# Substitutions in an antibody Fv directed at 11664_t:CDS:1

The target is 11664_t:CDS:1 from Glomeromycetes.

Target sequence (residues cited without a prefix): MAKPVEFVDAENLAELIKDPTKEPGKDYLVVDVRDDDYVCGHIPGAINIPSHTLADEVNKLIDNYGQVPEIFFHCALSQQRGPSSARVYSETLLQKDTKTSQKIQILRGGFVQWQEKYKDDPQLVEDYDKDAWEQMEYY

Starting Fv (heavy chain H: and light chain L:, each numbered sequentially): VH: QVQLVQSGAEVKKPGASVKVSCKAFGYTLTYGLFHWVRQAPGQGLEWVGWITVDDGYTRYAQKFQGRVTMTRDTSISTAYMELSRLRSDDTAVYYCARDSPDPDIPGMAYWGQGTMVTVSS VL: DIQMTQSPSSVSASVGDRVTIACQASQSIKNNVNWYQQRPGKAPQLLIYKASNLLSGVPSRFSGSGSGTDFTLTINSLQPEDFATYYCQQDRSLSWTFGGGTKLEIK

Here is the predicted structure of the unmutated complex.
């Protein structure tokens, strides 16, 4: 059976990012799967792998980060692309017989809810463009 | 296979509220969006809003802000739309709809049968 | 809100005709347009997503095109079941909007 994929609240990831003993890419990894809507900010330390390219990138992602204790997938809302990408990742780990204790998680609310909560905190939102965000009607 | 079944027709007086339900069958995902769309007699489709299944996060069309409340009960796969302070121009068929489980297919893939709400004095 | 303007509001046509329905967005929405068919007395049905992709089971006589602000739905060789109302809808923003609809009537 493929490893379970769980929704987690934004506060759980925010605590990891603010923990000075934790490093992105080593202790946790955020995978932002937004595509043409990857604009106006992102979570610091996240890597962007557009969801439509994930099948081609997933083996490399596992090779580089498959032993990171916690991996978080998200899109704009985490209601389609985020969950689908996390499932592809989990199923590929099984197909490759990769031995890992990695927790595979979906950031509940995606970037839309993340920026609503944390847009004023530069530790939690990077490259935030308030004017562009407001013009796109995402909030 | 996937089926959305809505509650029955309602007749209301101006100033009242109405709550329409939409139960999903054959759709086992615990996330995604429920949409509500209305259509006044002889008129076009009007998007009312959506709600996320997993945490109940909502977006409403601006004209309904303050009068509409969308909720869901994940234990029975059911979404609700409540519209308050009804007036005669709220008379419409109210549809629920859901997105496809295929992330590559946006839009409202599954629709309920519609619920007629009549508001008359 | 992003306004979607459909034209014409109605069209009369015969079986076998070719019909083109236009939809214009008030600002660029890239390819974030879906098209729906609504037969009389029925709920709408999704036909086309992302401007030009036919949903599985939709006849090939339907096609969609456009990007940015100008979009079209084309029906080649109309069939009796195609007499319905057609709606465009944008999902570029979180606040979704429909066009006003185009009623396709038998001549």
């Amino acid at each position: 059976m493929a490893k379970p994929v769980e929704f987690v609240d934004a506060e759980n990831l925010a605590e990891l990012i603010k923990d000075p003993t934790k490093e992105p890419g080593k202790d946790y990894l955020v995978v932002d799967v937004r595509d043409d809507d990857y604009v106006c900010g992102h979570i610091p330390g996240a890597i962007n792998i557009p969801s439509h390219t994930l099948a081609d990138e997933v083996n490399k992602l596992i090779d580089n980060y498959g032993q990171v204790p916690e991996i978080f997938f998200h899109c704009a809302l985490s209601q389609q692309r985020g969950p689908s990408s996390a499932r592809v990742y989990s199923e590929t780990l099984l197909q490759k017989d990769t031995k890992t204790s990695q927790k595979i998680q979906i950031l509940r609310g995606g970037f839309v809810q993340w920026q609503e909560k944390y847009k004023d905190d530069p530790q939690l939102v990077e490259d935030y463009d308030k004017d562009a965000w407001e013009q796109m009607e995402y909030y | 296979q996937v089926q959305l079944v809505q509650s029955g027709a309602e007749v209301k007086k101006p100033g009242a509220s109405v709550k329409v339900s939409c139960k999903a069958f054959g759709y086992t995902l615990t996330y995604g969006l429920f949409h509500w769309v209305r259509q006044a007699p002889g008129q076009g489709l009007e998007w009312v809003g959506w709600i996320t299944v997993d945490d109940g996060y909502t977006r409403y069309a601006q004209k309904f802000q303050g009068r509409v409340t969308m909720t869901r009960d994940t234990s029975i796969s059911t979404a609700y739309m409540e519209l308050s302070r009804l007036r005669s121009d709220d008379t419409a068929v109210y549809y629920c709809a859901r997105d496809s489980p295929d992330p590559d297919i946006p839009g409202m893939a599954y629709w309920g049968q519609g619920t007629m709400v009549t508001v008359s004095s | 809100d992003i306004q979607m303007t459909q034209s014409p509001s109605s069209v009369s046509a015969s079986v076998g005709d070719r019909v083109t329905i236009a939809c214009q967005a008030s600002q660029s929405i890239k390819n974030n347009v879906n098209w729906y068919q609504q037969r009389p007395g029925k709920a709408p049905q999704l036909l086309i997503y992302k401007a030009s992709n036919l949903l599985s089971g939709v006849p090939s006589r339907f096609s969609g095109s456009g990007s940015g602000t100008d979009f079209t739905l084309t029906i080649n060789s109309l069939q009796p079941e195609d007499f319905a109302t057609y709606y465009c809808q944008q999902d570029r923003s979180l606040s979704w909007t429909f066009g006003g609809g185009t009623k396709l009537e038998i001549k």

All structures and outcomes here are computed predictions, not laboratory measurements.

## 1. H:D54W

The H:D54W mutant looks like a large step backward in predicted binding. In the starting design, H:D54 in CDR-H2 lies against F7, hydrogen-bonds to Q79 and forms a salt bridge with R108. The candidate cannot be placed reliably on the target, plausibly because a bulky, neutral indole cannot replace the carboxylate's polar interactions. The starting design remains the template, the best design so far and the basis for the next candidate.

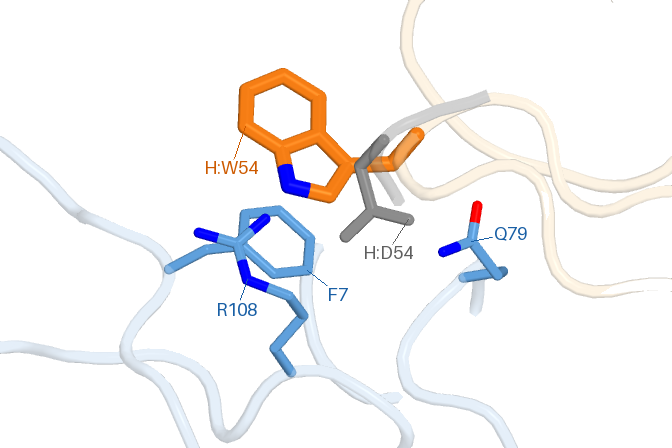
H:D54W beside target F7, Q79 and R108, with the old side chain in gray, the new one in orange and target residues in blue. These views use one predicted model apiece and draw its polar contacts as dashes; only those that persist from model to model count as bonds in the text.

## 2. H:R59W

With H:R59W in place, predicted binding falls sharply. The CDR-H2 arginine makes a salt bridge with E116, hydrogen-bonds to the Y138 backbone and rests on Y139. No dependable binding mode emerges with tryptophan, which suggests that a rigid aromatic group is a poor substitute for this flexible, charged side chain. The template is unchanged.

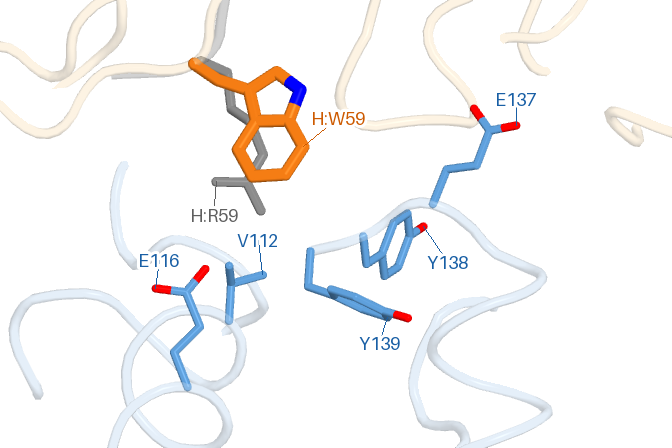
H:R59W overlaid on the template's pose, with target V112, E116, E137, Y138 and Y139.

## 3. H:T52H

Following H:T52H, computed affinity decreases greatly relative to the template. H:T52 in CDR-H2 sits against Q79, whereas the histidine candidate has no well-defined position on the target. The imidazole may be too large for a space that suits a compact, branched residue. Threonine is retained.

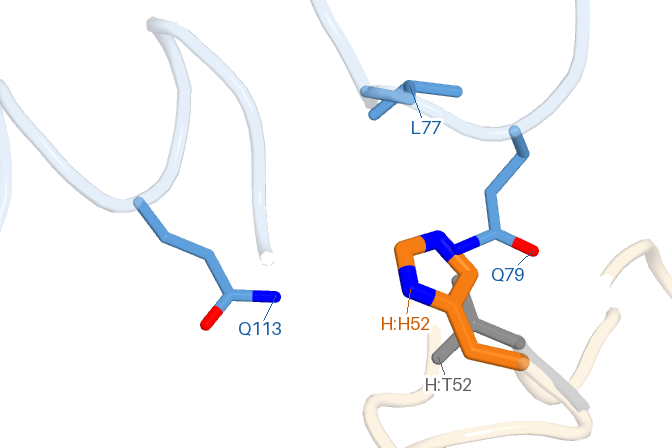
H:T52H with target L77, Q79 and Q113.

## 4. H:D54L

The H:D54L variant is predicted to bind far less tightly than the template. Leucine is close to aspartate in size and could in principle still touch F7, but it can neither hydrogen-bond to Q79 nor pair with R108. The modelled complex is again unreliable. Together with H:D54W, this points to lost polar chemistry more than to bulk alone, and aspartate stays.

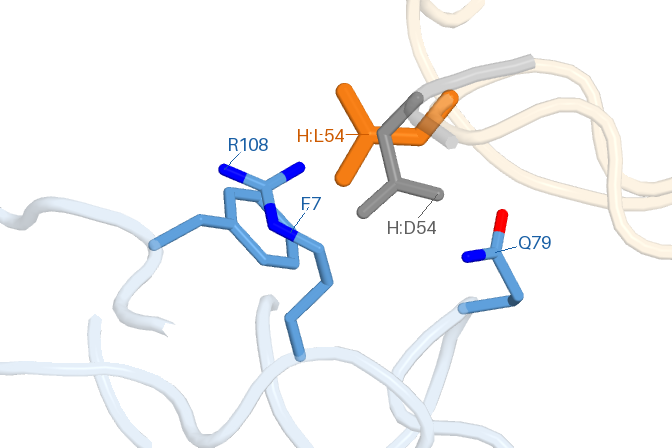
H:D54L with target F7, Q79 and R108.

## 5. H:D55N

The H:D55N mutant looks like an improvement in predicted binding. At this CDR-H2 position, both side chains lie against R108 and hydrogen-bond to Q113, while elsewhere H:R59 loses its contact with Y139. These contacts do not explain the gain. The aspartate forms no salt bridge, so a neutral amide may supply the same hydrogen bond at a lower cost of shedding water. This candidate becomes the template.

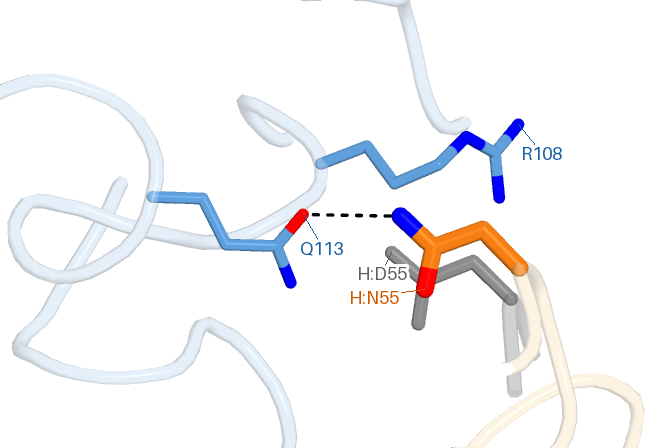
H:D55N with target R108 and Q113.

## 6. H:Y31R

With H:Y31R in place, modelled binding falls. The CDR-H1 tyrosine nestles against F7, Q79 and P83. Arginine keeps the F7 contact and hydrogen-bonds to the Q79 backbone, but gives up the packing against Q79 and P83. Although H:P103 now reaches P83, an aromatic ring appears to suit this partly nonpolar patch better than a charged chain. The template keeps tyrosine.

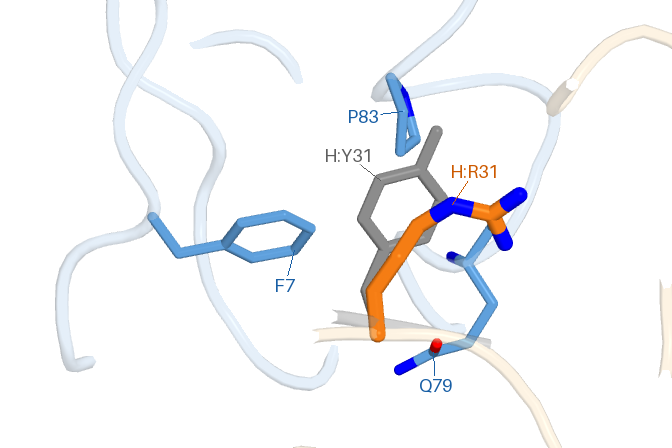
H:Y31R with target F7, Q79 and P83.

## 7. H:D102A

Predicted affinity following H:D102A is maintained at about the template's level. H:D102 in CDR-H3 has no persistent contact with the target. Alanine only grazes Q80, and the H:I105 backbone gains a hydrogen bond to that residue without evident net benefit. The carboxylate seems dispensable, but the substitution is not carried forward.

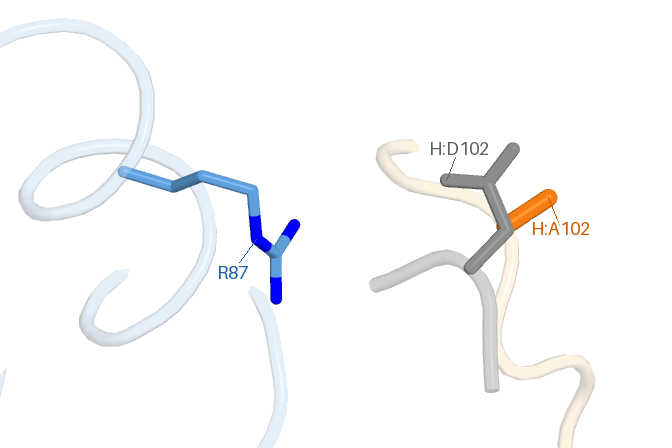
H:D102A with target R87.

## 8. H:L33I

Taken alone, the H:L33I variant is expected to bind about as tightly as the template. In CDR-H1, isoleucine turns a marginal contact with Q79 into firmer packing. H:Y57 gains a contact with L77 as L:L94 loses one, and H:P103 meets R81. The two hydrophobic isomers appear to serve equally well, and leucine is kept.

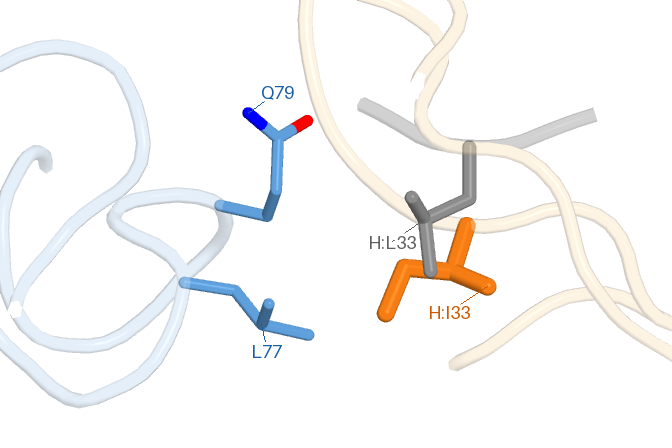
H:L33I with target L77 and Q79.

## 9. H:G107S

The H:G107S mutant looks essentially neutral in the prediction. Neither glycine nor serine makes a lasting target contact from this CDR-H3 position. The loop apparently accommodates a small polar side chain without profiting from it, and the template stays as it is.

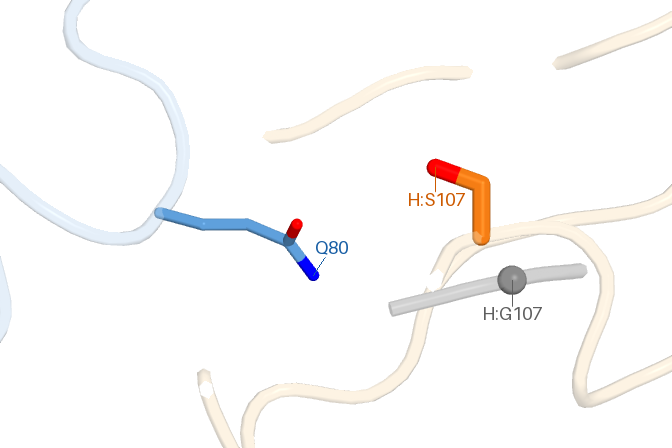
H:G107S with target Q80.

## 10. H:T52N

With H:T52N in place, computed binding drops steeply. Threonine's close contact with Q79 gives way to glancing contacts with L77, Q79 and Q113. H:Y57 also comes away from V112, while H:P103 gains P83. Since histidine and asparagine both fare badly, the site probably depends on threonine's short, β-branched shape, and polarity alone seems insufficient. The substitution is discarded.

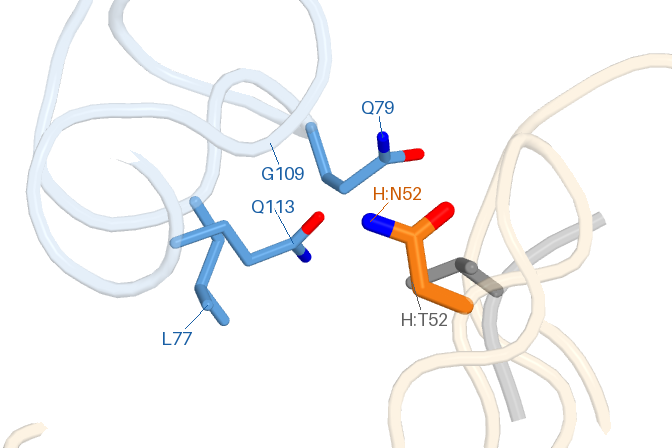
H:T52N with target L77, Q79, G109 and Q113.

## 11. H:R59Y

Following H:R59Y, predicted affinity decreases greatly. In the current template, H:R59 only brushes V112 and E137, yet the tyrosine candidate yields no trustworthy pose. Such slight contacts cannot account for the size of the loss. As with tryptophan, the ring may fit poorly, or the positive charge may matter near the acidic E116 and E137. Arginine remains.

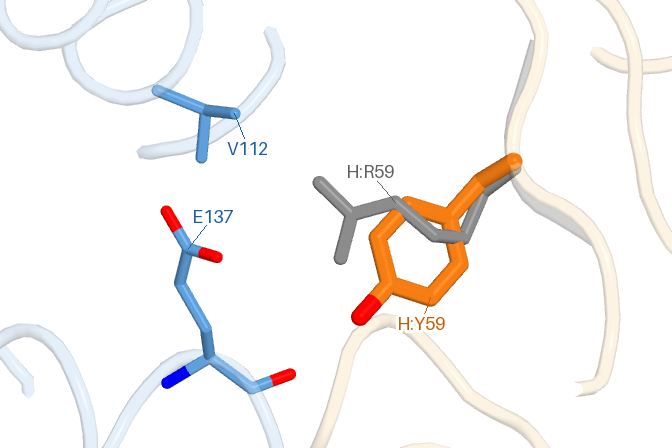
H:R59Y overlaid on the template's pose, with target V112 and E137.

## 12. H:P103S

The H:P103S variant is predicted to bind more tightly than the template. The CDR-H3 proline lies against Q80, S84 and R87, whereas serine has no stable target contact, so direct interactions do not explain the result. One possibility is that lifting proline's backbone constraint lets neighboring loop residues settle more favorably. H:P103S joins H:D55N in the template.

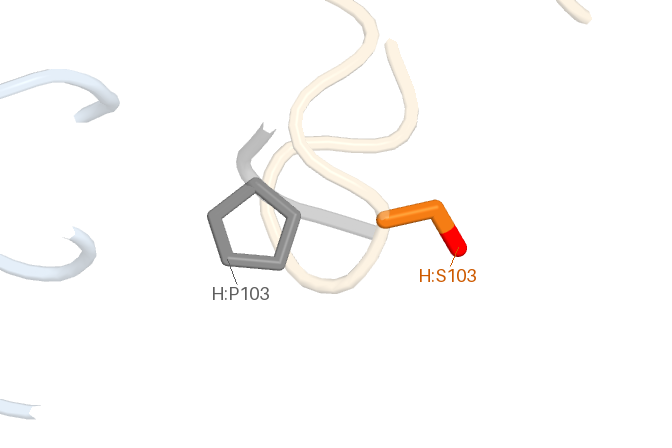
H:P103S with the previous binder overlaid on the new pose and no target residue near enough to be drawn.

## 13. L:K30R

The L:K30R mutant looks like a step forward in modelled affinity. Lysine in CDR-L1 forms a salt bridge with D35 and leans on D36. Arginine keeps the salt bridge and packs against D35 itself. Its flat guanidinium group may engage the carboxylate with better geometry than lysine's amine does. The substitution is added to the template.

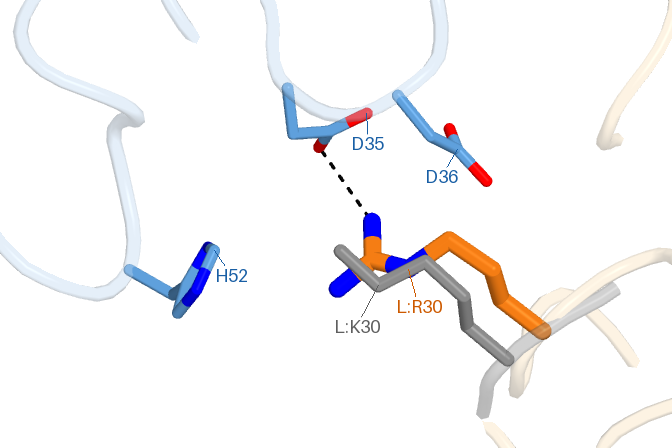
L:K30R with target D35, D36 and H52.

## 14. H:L33G

With H:L33G in place, predicted binding falls a long way. In this template H:L33 presses against Q79, and glycine leaves no steady contact there. H:Y57 also loses V112. A new hydrogen bond from H:Y31 to R87 and a contact between H:W50 and Q79 do not compensate. Removing the side chain probably leaves a gap beside Q79, and leucine is retained.

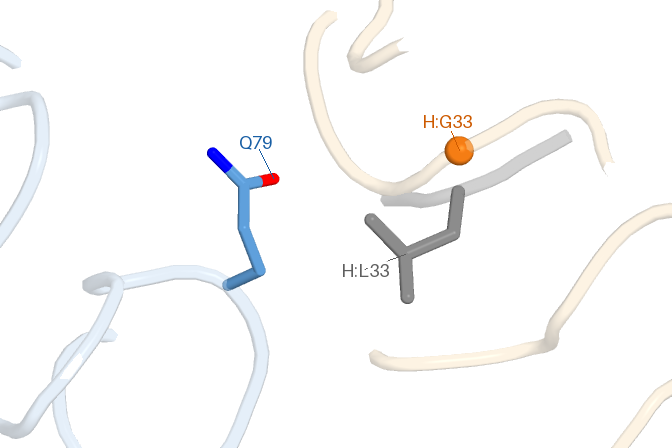
H:L33G with target Q79.

## 15. H:D104L

Computed affinity following H:D104L decreases relative to the template. The CDR-H3 aspartate hydrogen-bonds to S84 and forms a salt bridge with R87, both on a target helix. Leucine merely skims Q80 and S84. A close approach between the like charges of L:R92 and R81 disappears, but that relief seems too small to offset the lost polar interactions. Aspartate is kept.

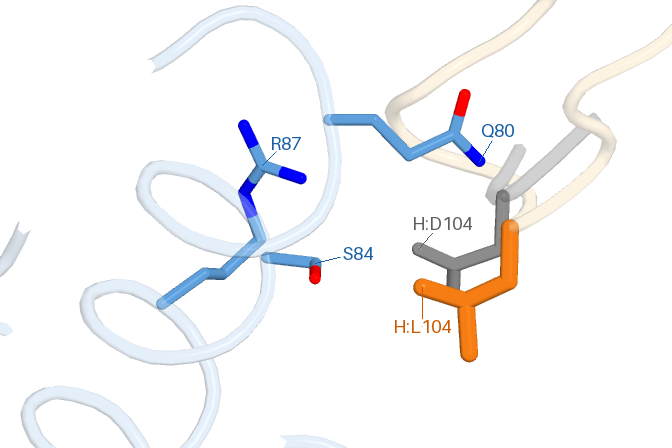
H:D104L with target Q80, S84 and R87.

## 16. H:L33S

The H:L33S variant is expected to bind much less tightly than the template. Serine fails to maintain leucine's contact with Q79, and H:Y31 also stops packing against that residue. With isoleucine tolerated earlier and both glycine and serine costly, the position appears to need hydrophobic bulk. The template is unchanged.

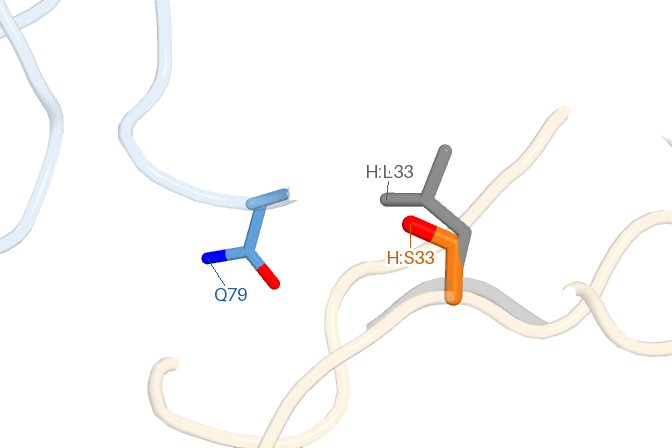
H:L33S with target Q79.

## 17. L:R30S

The L:R30S mutant looks like a major setback in predicted binding. Serine touches and hydrogen-bonds to D36, but arginine's packing and salt bridge with D35 are gone. The Fv shifts on the target, and H:D104 loses its hydrogen bond to S84. A long, positive side chain at this acidic loop may help hold the overall orientation. Arginine stays.

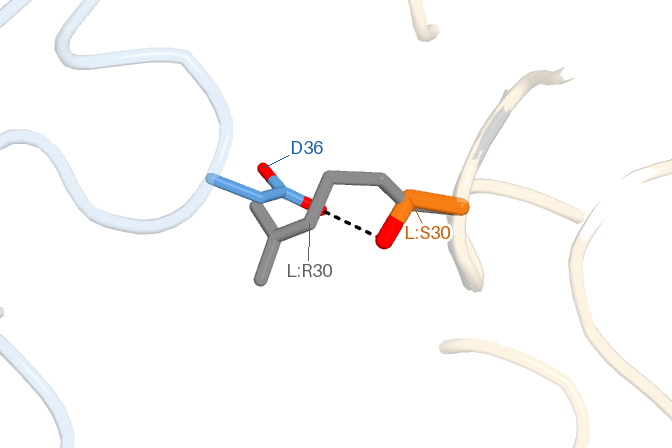
L:R30S with target D36, the previous binder overlaid on the new pose.

## Final design and target preferences

The best design carries H:D55N/H:P103S/L:K30R. It is predicted to bind far better than the starting Fv, and its interface is modelled with confidence.

Final sequence: VH: QVQLVQSGAEVKKPGASVKVSCKAFGYTLTYGLFHWVRQAPGQGLEWVGWITVDNGYTRYAQKFQGRVTMTRDTSISTAYMELSRLRSDDTAVYYCARDSPDSDIPGMAYWGQGTMVTVSS VL: DIQMTQSPSSVSASVGDRVTIACQASQSIRNNVNWYQQRPGKAPQLLIYKASNLLSGVPSRFSGSGSGTDFTLTINSLQPEDFATYYCQQDRSLSWTFGGGTKLEIK

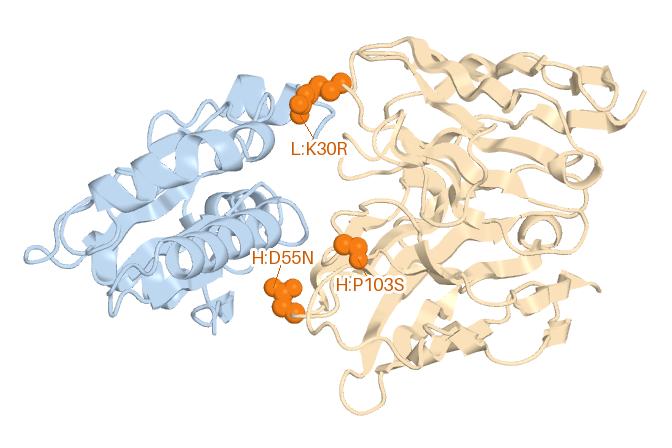
The final complex, with the target in pale blue, the binder in pale orange and the side chains of H:D55N/H:P103S/L:K30R as orange spheres.

The predictions favor a close fit around target Q79. This involves an aromatic ring at H:Y31, a backbone hydrogen bond from H:G32, a sizeable aliphatic residue at H:L33, a compact threonine at H:T52, and a carboxylate at H:D54 that also pairs with R108. Next to these, the neutral H:N55 is preferred to aspartate as the partner for Q113. H:W50 and L:L94 cover L77, and H:Y57 lies along V112, Q113 and E116, although none of these three binder positions is varied.

Charge complementarity is favored on two further patches. H:D104 offers an acid to S84 and R87, while the acidic D35 and D36 meet the light chain's positive residues. There, L:R30 ranks above lysine and far above serine, and the unvaried L:R92 bridges both aspartates. In CDR-H3, H:S103 is preferred to proline despite lacking a steady contact, and H:D102A and H:G107S make little difference.

The predictions argue against shrinking H:L33, enlarging H:T52, exchanging H:Y31 for arginine, replacing H:R59 with an aromatic residue, or removing the paired charges of H:D54, H:D104 and L:R30.